The target is a carbohydrate-binding protein from Bacteroidota.

Target sequence: MDFGKKGAAGFTARVGTTHNSDVTMDVRLDRLTGPVIATVKVPLTGGDDRWETVKAEVKEKTTGVHDLYFIFNGKAAKDVMFFDYWTFLENN

Starting nanobody binder, numbered sequentially along the chain: QVQLVESGGGLVQAGDSLRVSCAGSGFTFRNYLMGWFRQAPGKEREFVASIYPRGRTNYADSVRGRFTISRDNAESMMYLQMNSLKPEDTAVYYCAASNVFSITGRGAELYAYWGQGTQVTVSS

Every structure and every effect on binding described here is a computed prediction, not a measurement.

The first mutant is G107N, in the binder's CDR3, where Gly107 has no steady contact with the target. Note that G107N is expected to leave the complex about as strong as before. The new asparagine only grazes the target's Tyr69, and the binder's Phe101 picks up a contact with the target's Phe82. These additions apparently count for little, and the starting design remains the running best.

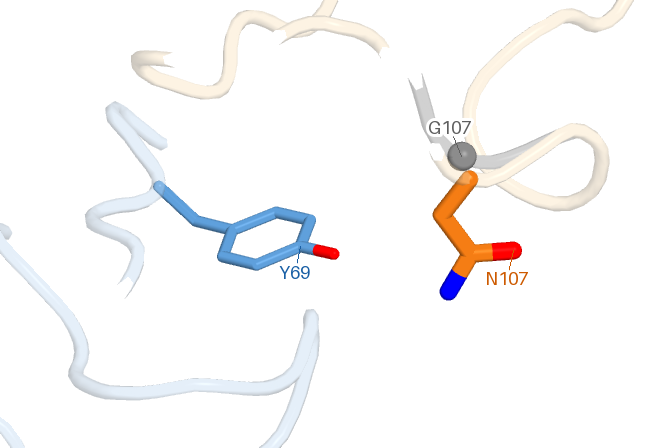
G107N beside the target's Tyr69, with the old side chain in gray, the new one in orange and the target in blue. Each close-up shows one of several predicted models, with close polar atoms joined by dashes; the text counts only contacts that most of the models share.

Next comes R56H+F101H+S102G. Arg56, in CDR2, lies against the target's Trp86. In CDR3, Phe101 forms a backbone hydrogen bond with the target's Phe70 and nestles among its Phe70, Phe72 and Phe83, while Ser102 touches its Tyr69. For binding, the combination is predicted to be harmful. No reliable placement on the target emerges. A smaller, more polar histidine may suit the phenylalanine cluster poorly, and glycine may loosen the loop, but the effects cannot be separated.

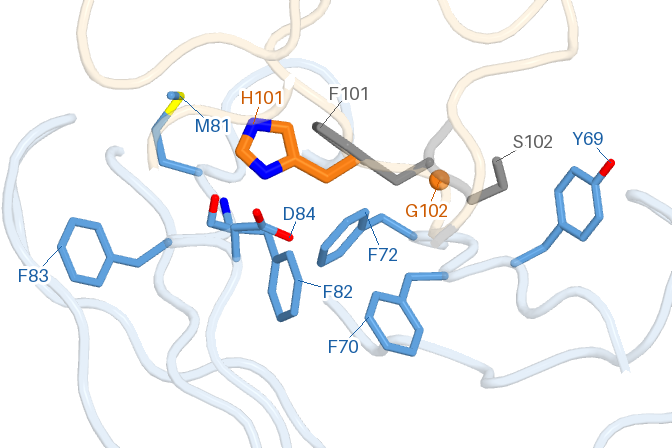
F101H and S102G with the target's Tyr69, Phe70, Phe72 and Met81 to Asp84.

Y32K+G107N pairs the asparagine with a change in CDR1, where Tyr32 only brushes the target's Lys78. This variant is modelled to engage the target more strongly than the running best, and replaces it. Lys32 still just brushes Lys78, but Asn107 now hydrogen-bonds to the target's Tyr69. Since G107N alone made little difference, Y32K seems to matter, either by itself or by helping the asparagine settle.

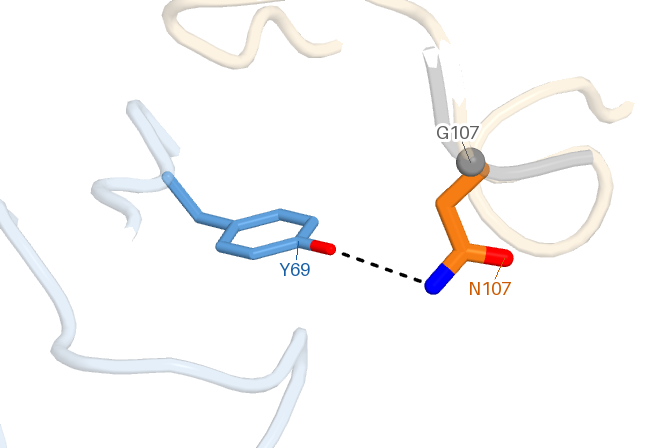
G107N, in the Y32K+G107N mutant, beside the target's Tyr69.

Y52R+N99M+I103W alters CDR2 and CDR3. Tyr52 rests on the target's Phe82, Asp84 and Trp86, and Asn99 skims its Phe72. Ile103 sits against the target's Met1, Leu68, Phe70 and Trp86, with a backbone hydrogen bond to Leu68. Predicted affinity, with the running best as reference, decreases sharply. The mutant finds no convincing pose. Plausibly, arginine is a poor substitute for the ring at 52 and tryptophan is too bulky at 103, though neither is tested alone.

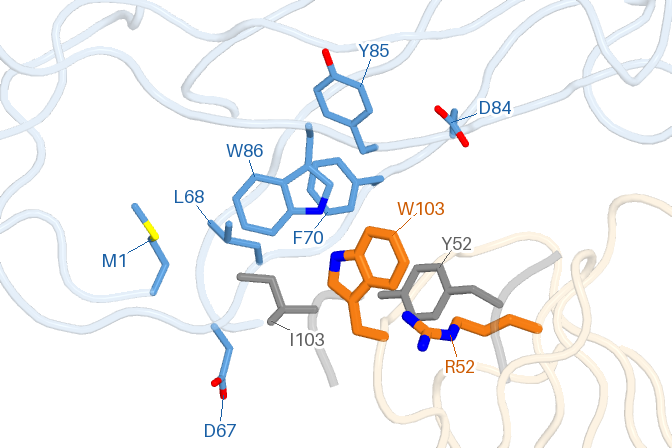
I103W and Y52R with the target's Met1, Leu68, Phe70, Asp84 and Trp86.

F101K changes only the binder's Phe101, which in the running best contacts the target's Phe70, Phe72 and Phe82 and keeps its backbone bond to Phe70. With F101K, modelled binding gets much worse. No dependable complex is found. Lysine could in principle make the same backbone bond, so the likely problem is its side chain, which puts a charge among nonpolar rings.

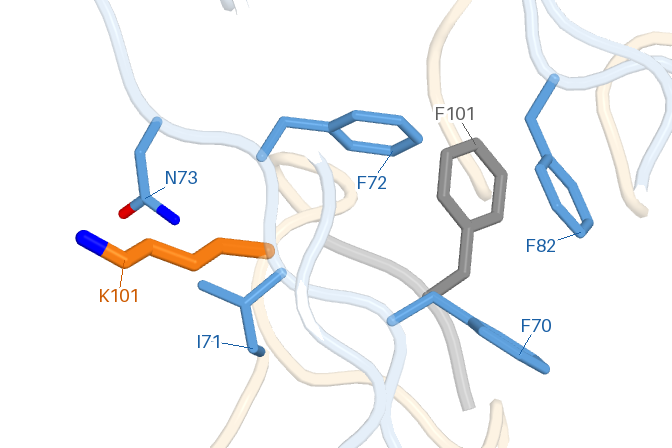
F101K, overlaid on the earlier design's pose, with the target's Phe70 to Asn73 and Phe82.

Y52N replaces the CDR2 tyrosine that lies across the target's Phe82, Asp84 and Trp86. What Y52N does is greatly reduce predicted binding. The binder no longer docks convincingly. Asparagine can form hydrogen bonds but is short and polar, which suggests that the broad ring is what this surface favors.

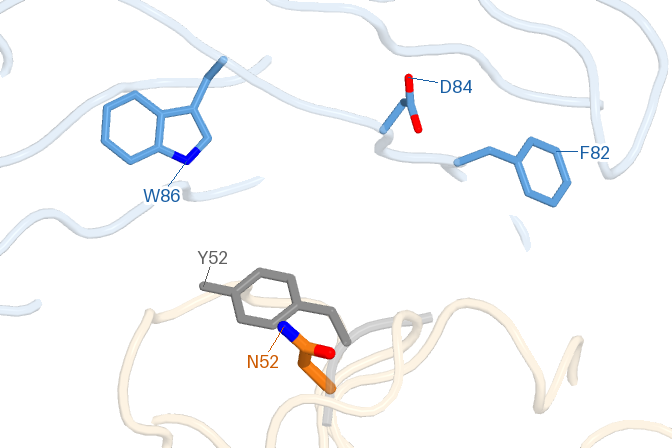
Y52N with the target's Phe82, Asp84 and Trp86.

I103F exchanges the isoleucine that sits among the target's Met1, Leu68, Phe70 and Trp86. Note that I103F is expected to weaken the complex. Its pose is too uncertain for contacts to be read. Both side chains are hydrophobic, so shape is the likelier issue, with a large flat ring perhaps crowding the site.

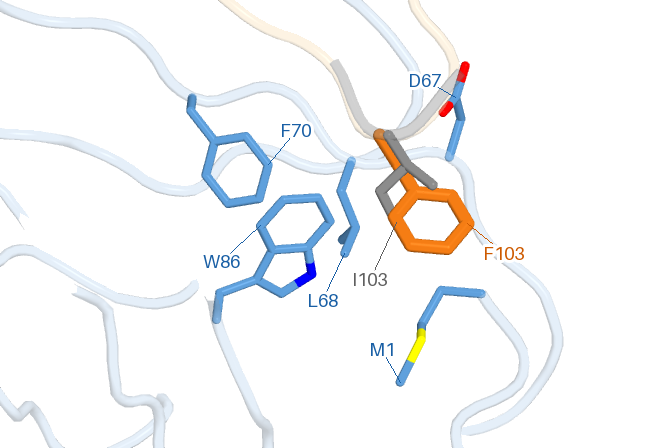
I103F with the target's Met1, Asp67, Leu68, Phe70 and Trp86.

F101W enlarges the binder's ring that meets the target's Phe70, Phe72 and Phe82. For binding, F101W is computed to be harmful, though less so than F101K. No clear pose results. Being aromatic is apparently not enough here, and the cluster may be sized for a single ring.

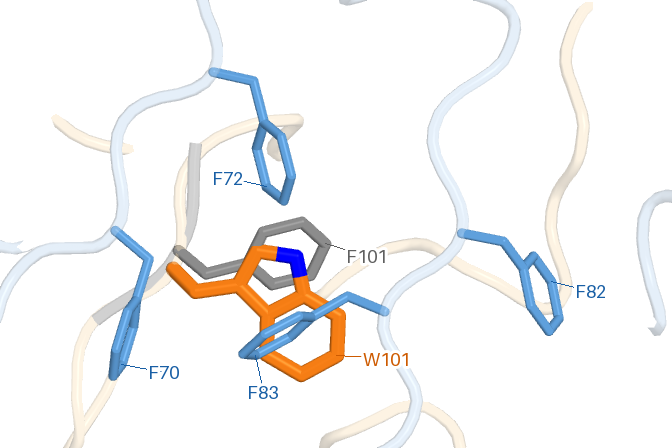
F101W with the target's Phe70, Phe72, Phe82 and Phe83.

In P53F+T104A+L110I, the CDR2 residue Pro53 lightly touches the target's Phe82 and Asp84. In CDR3, Thr104 grazes the target's Asp67, and Leu110 leans on its Tyr69. This variant is predicted to engage the target far less strongly than the running best. It has no trustworthy pose, and the modest contacts at stake do not explain so large a drop. Losing the proline may change the shape of CDR2.

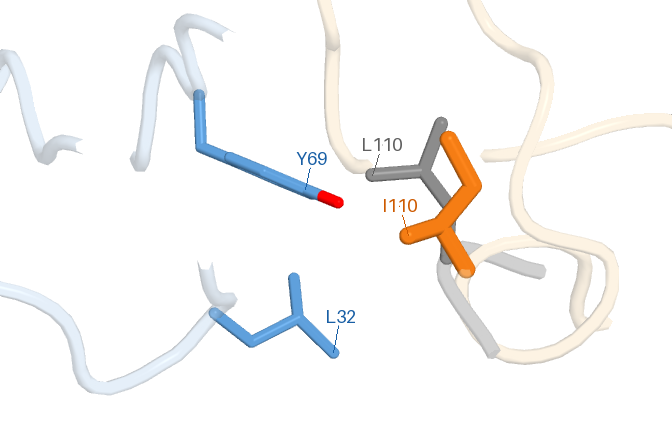
L110I with the target's Leu32 and Tyr69.

Y52N+I103V shortens two binder side chains that flank the target's Trp86, with Tyr52 also reaching its Phe82 and Asp84, and Ile103 its Met1, Leu68 and Phe70. Modelled affinity, relative to the running best, decreases steeply. Again no placement is reliable. Y52N alone already causes a large loss, so we learn only that valine does not rescue it.

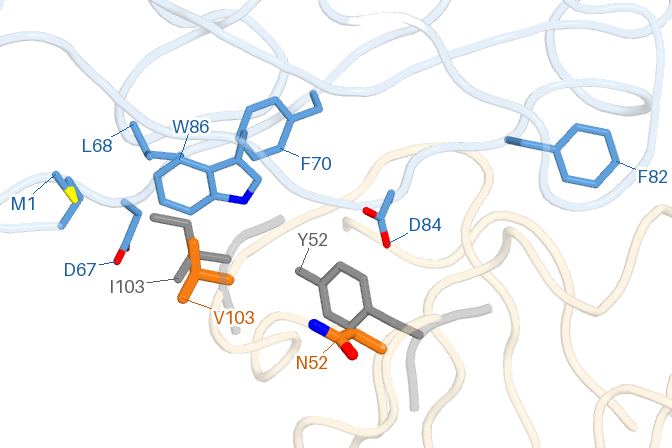
I103V and Y52N with the target's Leu68, Phe70, Phe82, Asp84 and Trp86.

Y52F+I103P+A108P changes the same two residues on either side of the target's Trp86, along with Ala108 in CDR3, which has no steady target contact. With this combination, predicted binding gets much better, and the mutant becomes the running best. Phe52 keeps the contact with Trp86. Pro103 fits against the target's Leu68, Phe70 and Trp86, giving up Met1 and the backbone bond to Leu68, as proline has no amide hydrogen to donate. Pro108 makes no steady contact.

Elsewhere, the binder's Lys32 now hydrogen-bonds to the backbone of the target's Lys78, and its Arg54 reaches the target's Trp51. The prolines may stiffen CDR3 in a suitable shape while phenylalanine preserves the ring at 52, but the credit belongs to the set.

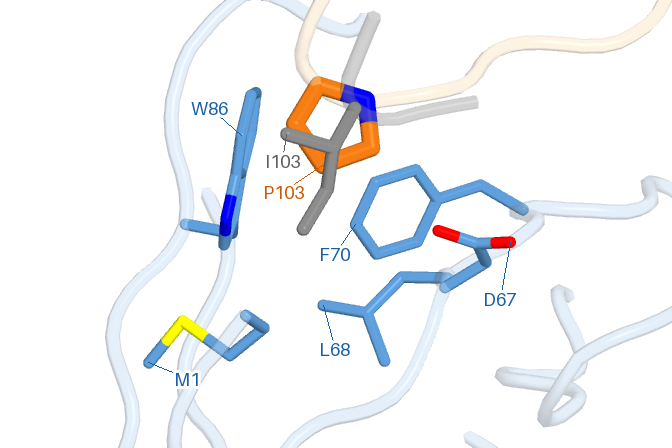
I103P with the target's Met1, Asp67, Leu68, Phe70 and Trp86.

F52K+F101I replaces two binder rings. Phe52 rests on the target's Trp86, and Phe101, still backbone-bonded to the target's Phe70, now lies among its Phe70, Phe72, Met81 and Phe83. What this pair does is cut computed binding severely. No credible pose remains. The result fits the earlier losses at both positions, though it cannot show whether isoleucine alone would serve at 101.

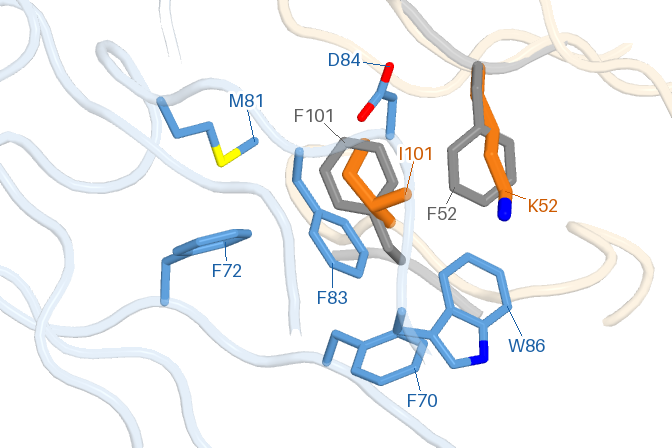
F101I and F52K, overlaid on the earlier design's pose, with the target's Phe70, Phe72, Met81, Phe83 and Trp86.

P53L+L110K changes the binder's Pro53, which just reaches the target's Phe83, and Leu110, which lies against the target's Tyr69. Note that the pair is expected to weaken the complex greatly. The binder cannot be placed with confidence. A changed CDR2 backbone or a charge beside Tyr69 could be responsible.

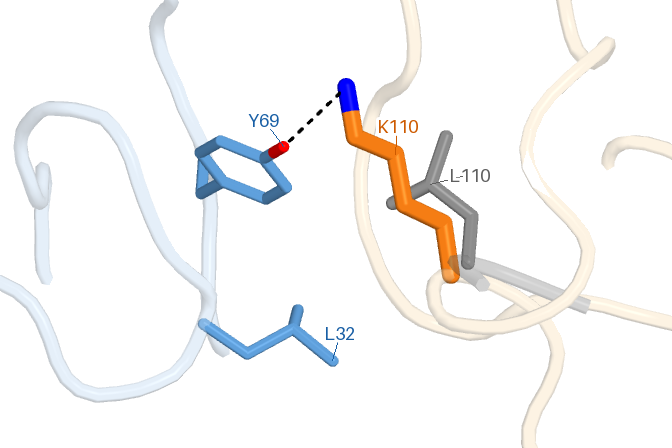
L110K with the target's Leu32 and Tyr69.

In K32F+N99R+L110K, the binder's Lys32 bonds to the backbone of the target's Lys78, Asn99 sits against that same lysine, and Leu110 meets the target's Tyr69. For binding, these substitutions are predicted to be very harmful. The pose is unresolved. Phenylalanine has no side-chain hydrogen-bond donor, and arginine would bring positive charge close to Lys78. L110K is shared with the previous mutant but is isolated in neither.

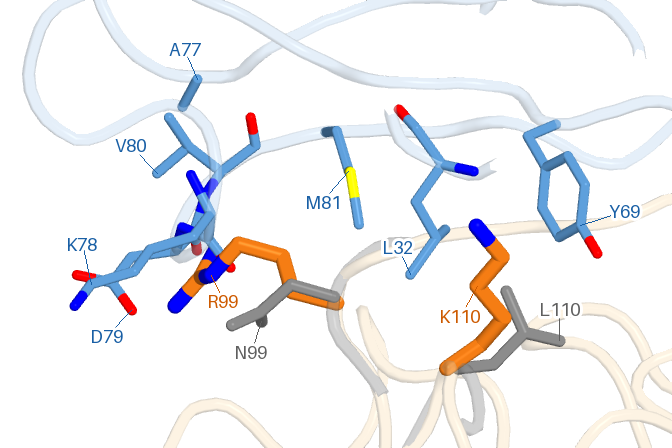
N99R and L110K, overlaid on the earlier design's pose, with the target's Leu32, Tyr69 and Ala77 to Met81.

L110M changes only the CDR3 leucine that leans on the target's Tyr69. This variant is modelled to engage the target far more strongly than the running best, and takes its place. Met110 itself only brushes the target's Leu32 and Tyr69, while the binder's Val100 gains a contact with Tyr69. The benefit may be indirect, with a flexible, unbranched and uncharged side chain letting the loop settle around the tyrosine.

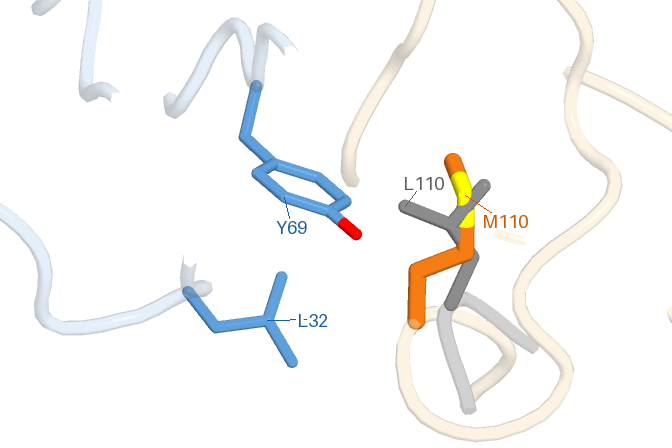
L110M with the target's Leu32 and Tyr69.

P53R replaces the CDR2 proline that grazes the target's Phe83. Predicted affinity, with the running best as reference, decreases sharply. Arg53 also only grazes Phe83, but the pose shifts. The binder's Asn31 loses its hydrogen bond to the backbone of the target's Met81, Phe52 leaves the target's Trp86, and Val100 leaves its Tyr69. Pro53 probably matters by positioning its neighbors, which fits the losses in both earlier mutants that replace it.

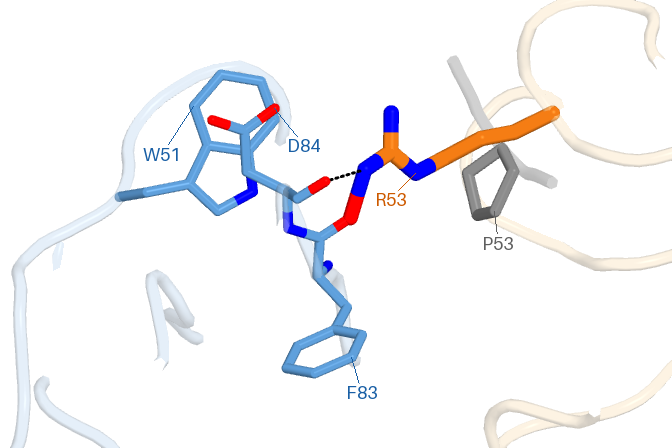
P53R with the target's Trp51, Phe83 and Asp84.

F52Y+N99T+P103I restores two starting residues and changes a third. The binder's Phe52 touches the target's Trp86, Asn99 its Lys78, and Pro103 its Leu68, Phe70 and Trp86. With these substitutions, modelled binding gets much worse. Tyr52 meets the target's Phe83 instead of Trp86, and Thr99 only skims its Phe72. Ile103 regains Met1 and the backbone bond to Leu68 but loses Phe70. The binder's Val100 and Phe101 also lose the target's Tyr69 and Met81, respectively. The recovered hydrogen bond apparently cannot offset the altered packing, although no single substitution can be blamed.

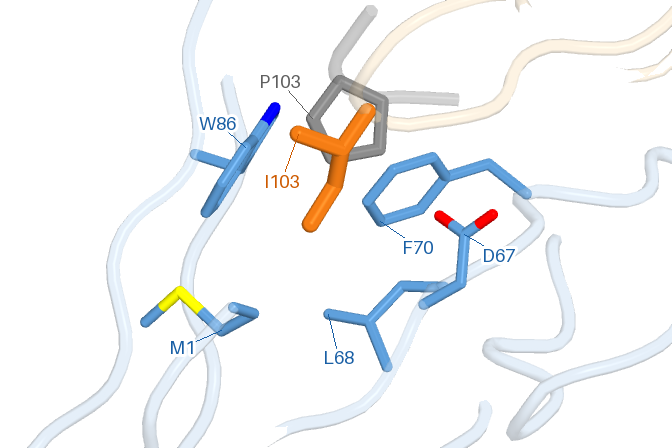
P103I with the target's Met1, Asp67, Leu68, Phe70 and Trp86.

The best design overall is the L110M mutant, which carries Y32K+Y52F+I103P+G107N+A108P+L110M and is predicted to bind far better than the start, with a confidently modelled interface.

Final sequence: QVQLVESGGGLVQAGDSLRVSCAGSGFTFRNKLMGWFRQAPGKEREFVASIFPRGRTNYADSVRGRFTISRDNAESMMYLQMNSLKPEDTAVYYCAASNVFSPTGRNPEMYAYWGQGTQVTVSS

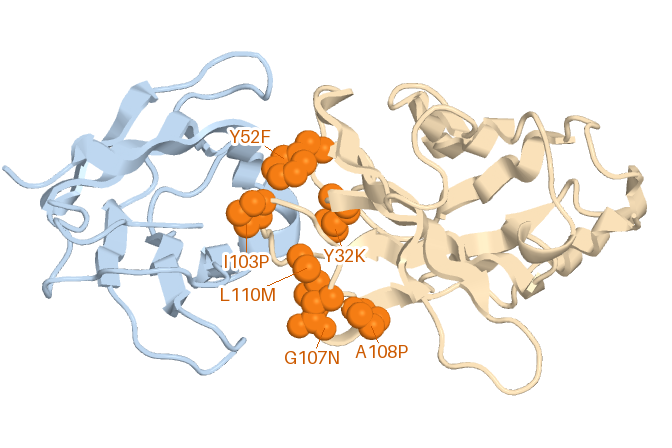
The final complex, with the target in pale blue, the binder in pale orange and the side chains that differ from the start as orange spheres.

The predictions favor a binder that covers the aromatic surface of two target strands, Leu68 to Phe72 and Met81 to Trp86, with closely fitting nonpolar side chains. Binder position 101 is best served by phenylalanine, backbone-bonded to the target's Phe70. Around the target's Trp86, they favor a ring at 52 and a compact residue at 103, with Phe52 and Pro103 succeeding together with Pro108. Pro53 appears to keep CDR2 in position, and flexible Met110 is preferred to leucine near the target's Tyr69, which the binder's Val100, Ser102 and Asn107 also contact.

Polar contacts surround this core. The binder's Asn31 and Lys32 bond to the target's backbone at Lys78, with Asn31 also bonding at Met81. The binder's Arg30 and Arg54 form salt bridges with the target's Asp48 and Asp84, though neither arginine is ever varied. The predictions argue against charged or small polar residues at 52 and 101, larger rings at 101 and 103, and replacing Pro53. Less directly, they also disfavor lysine at 110 and changes to Asn99.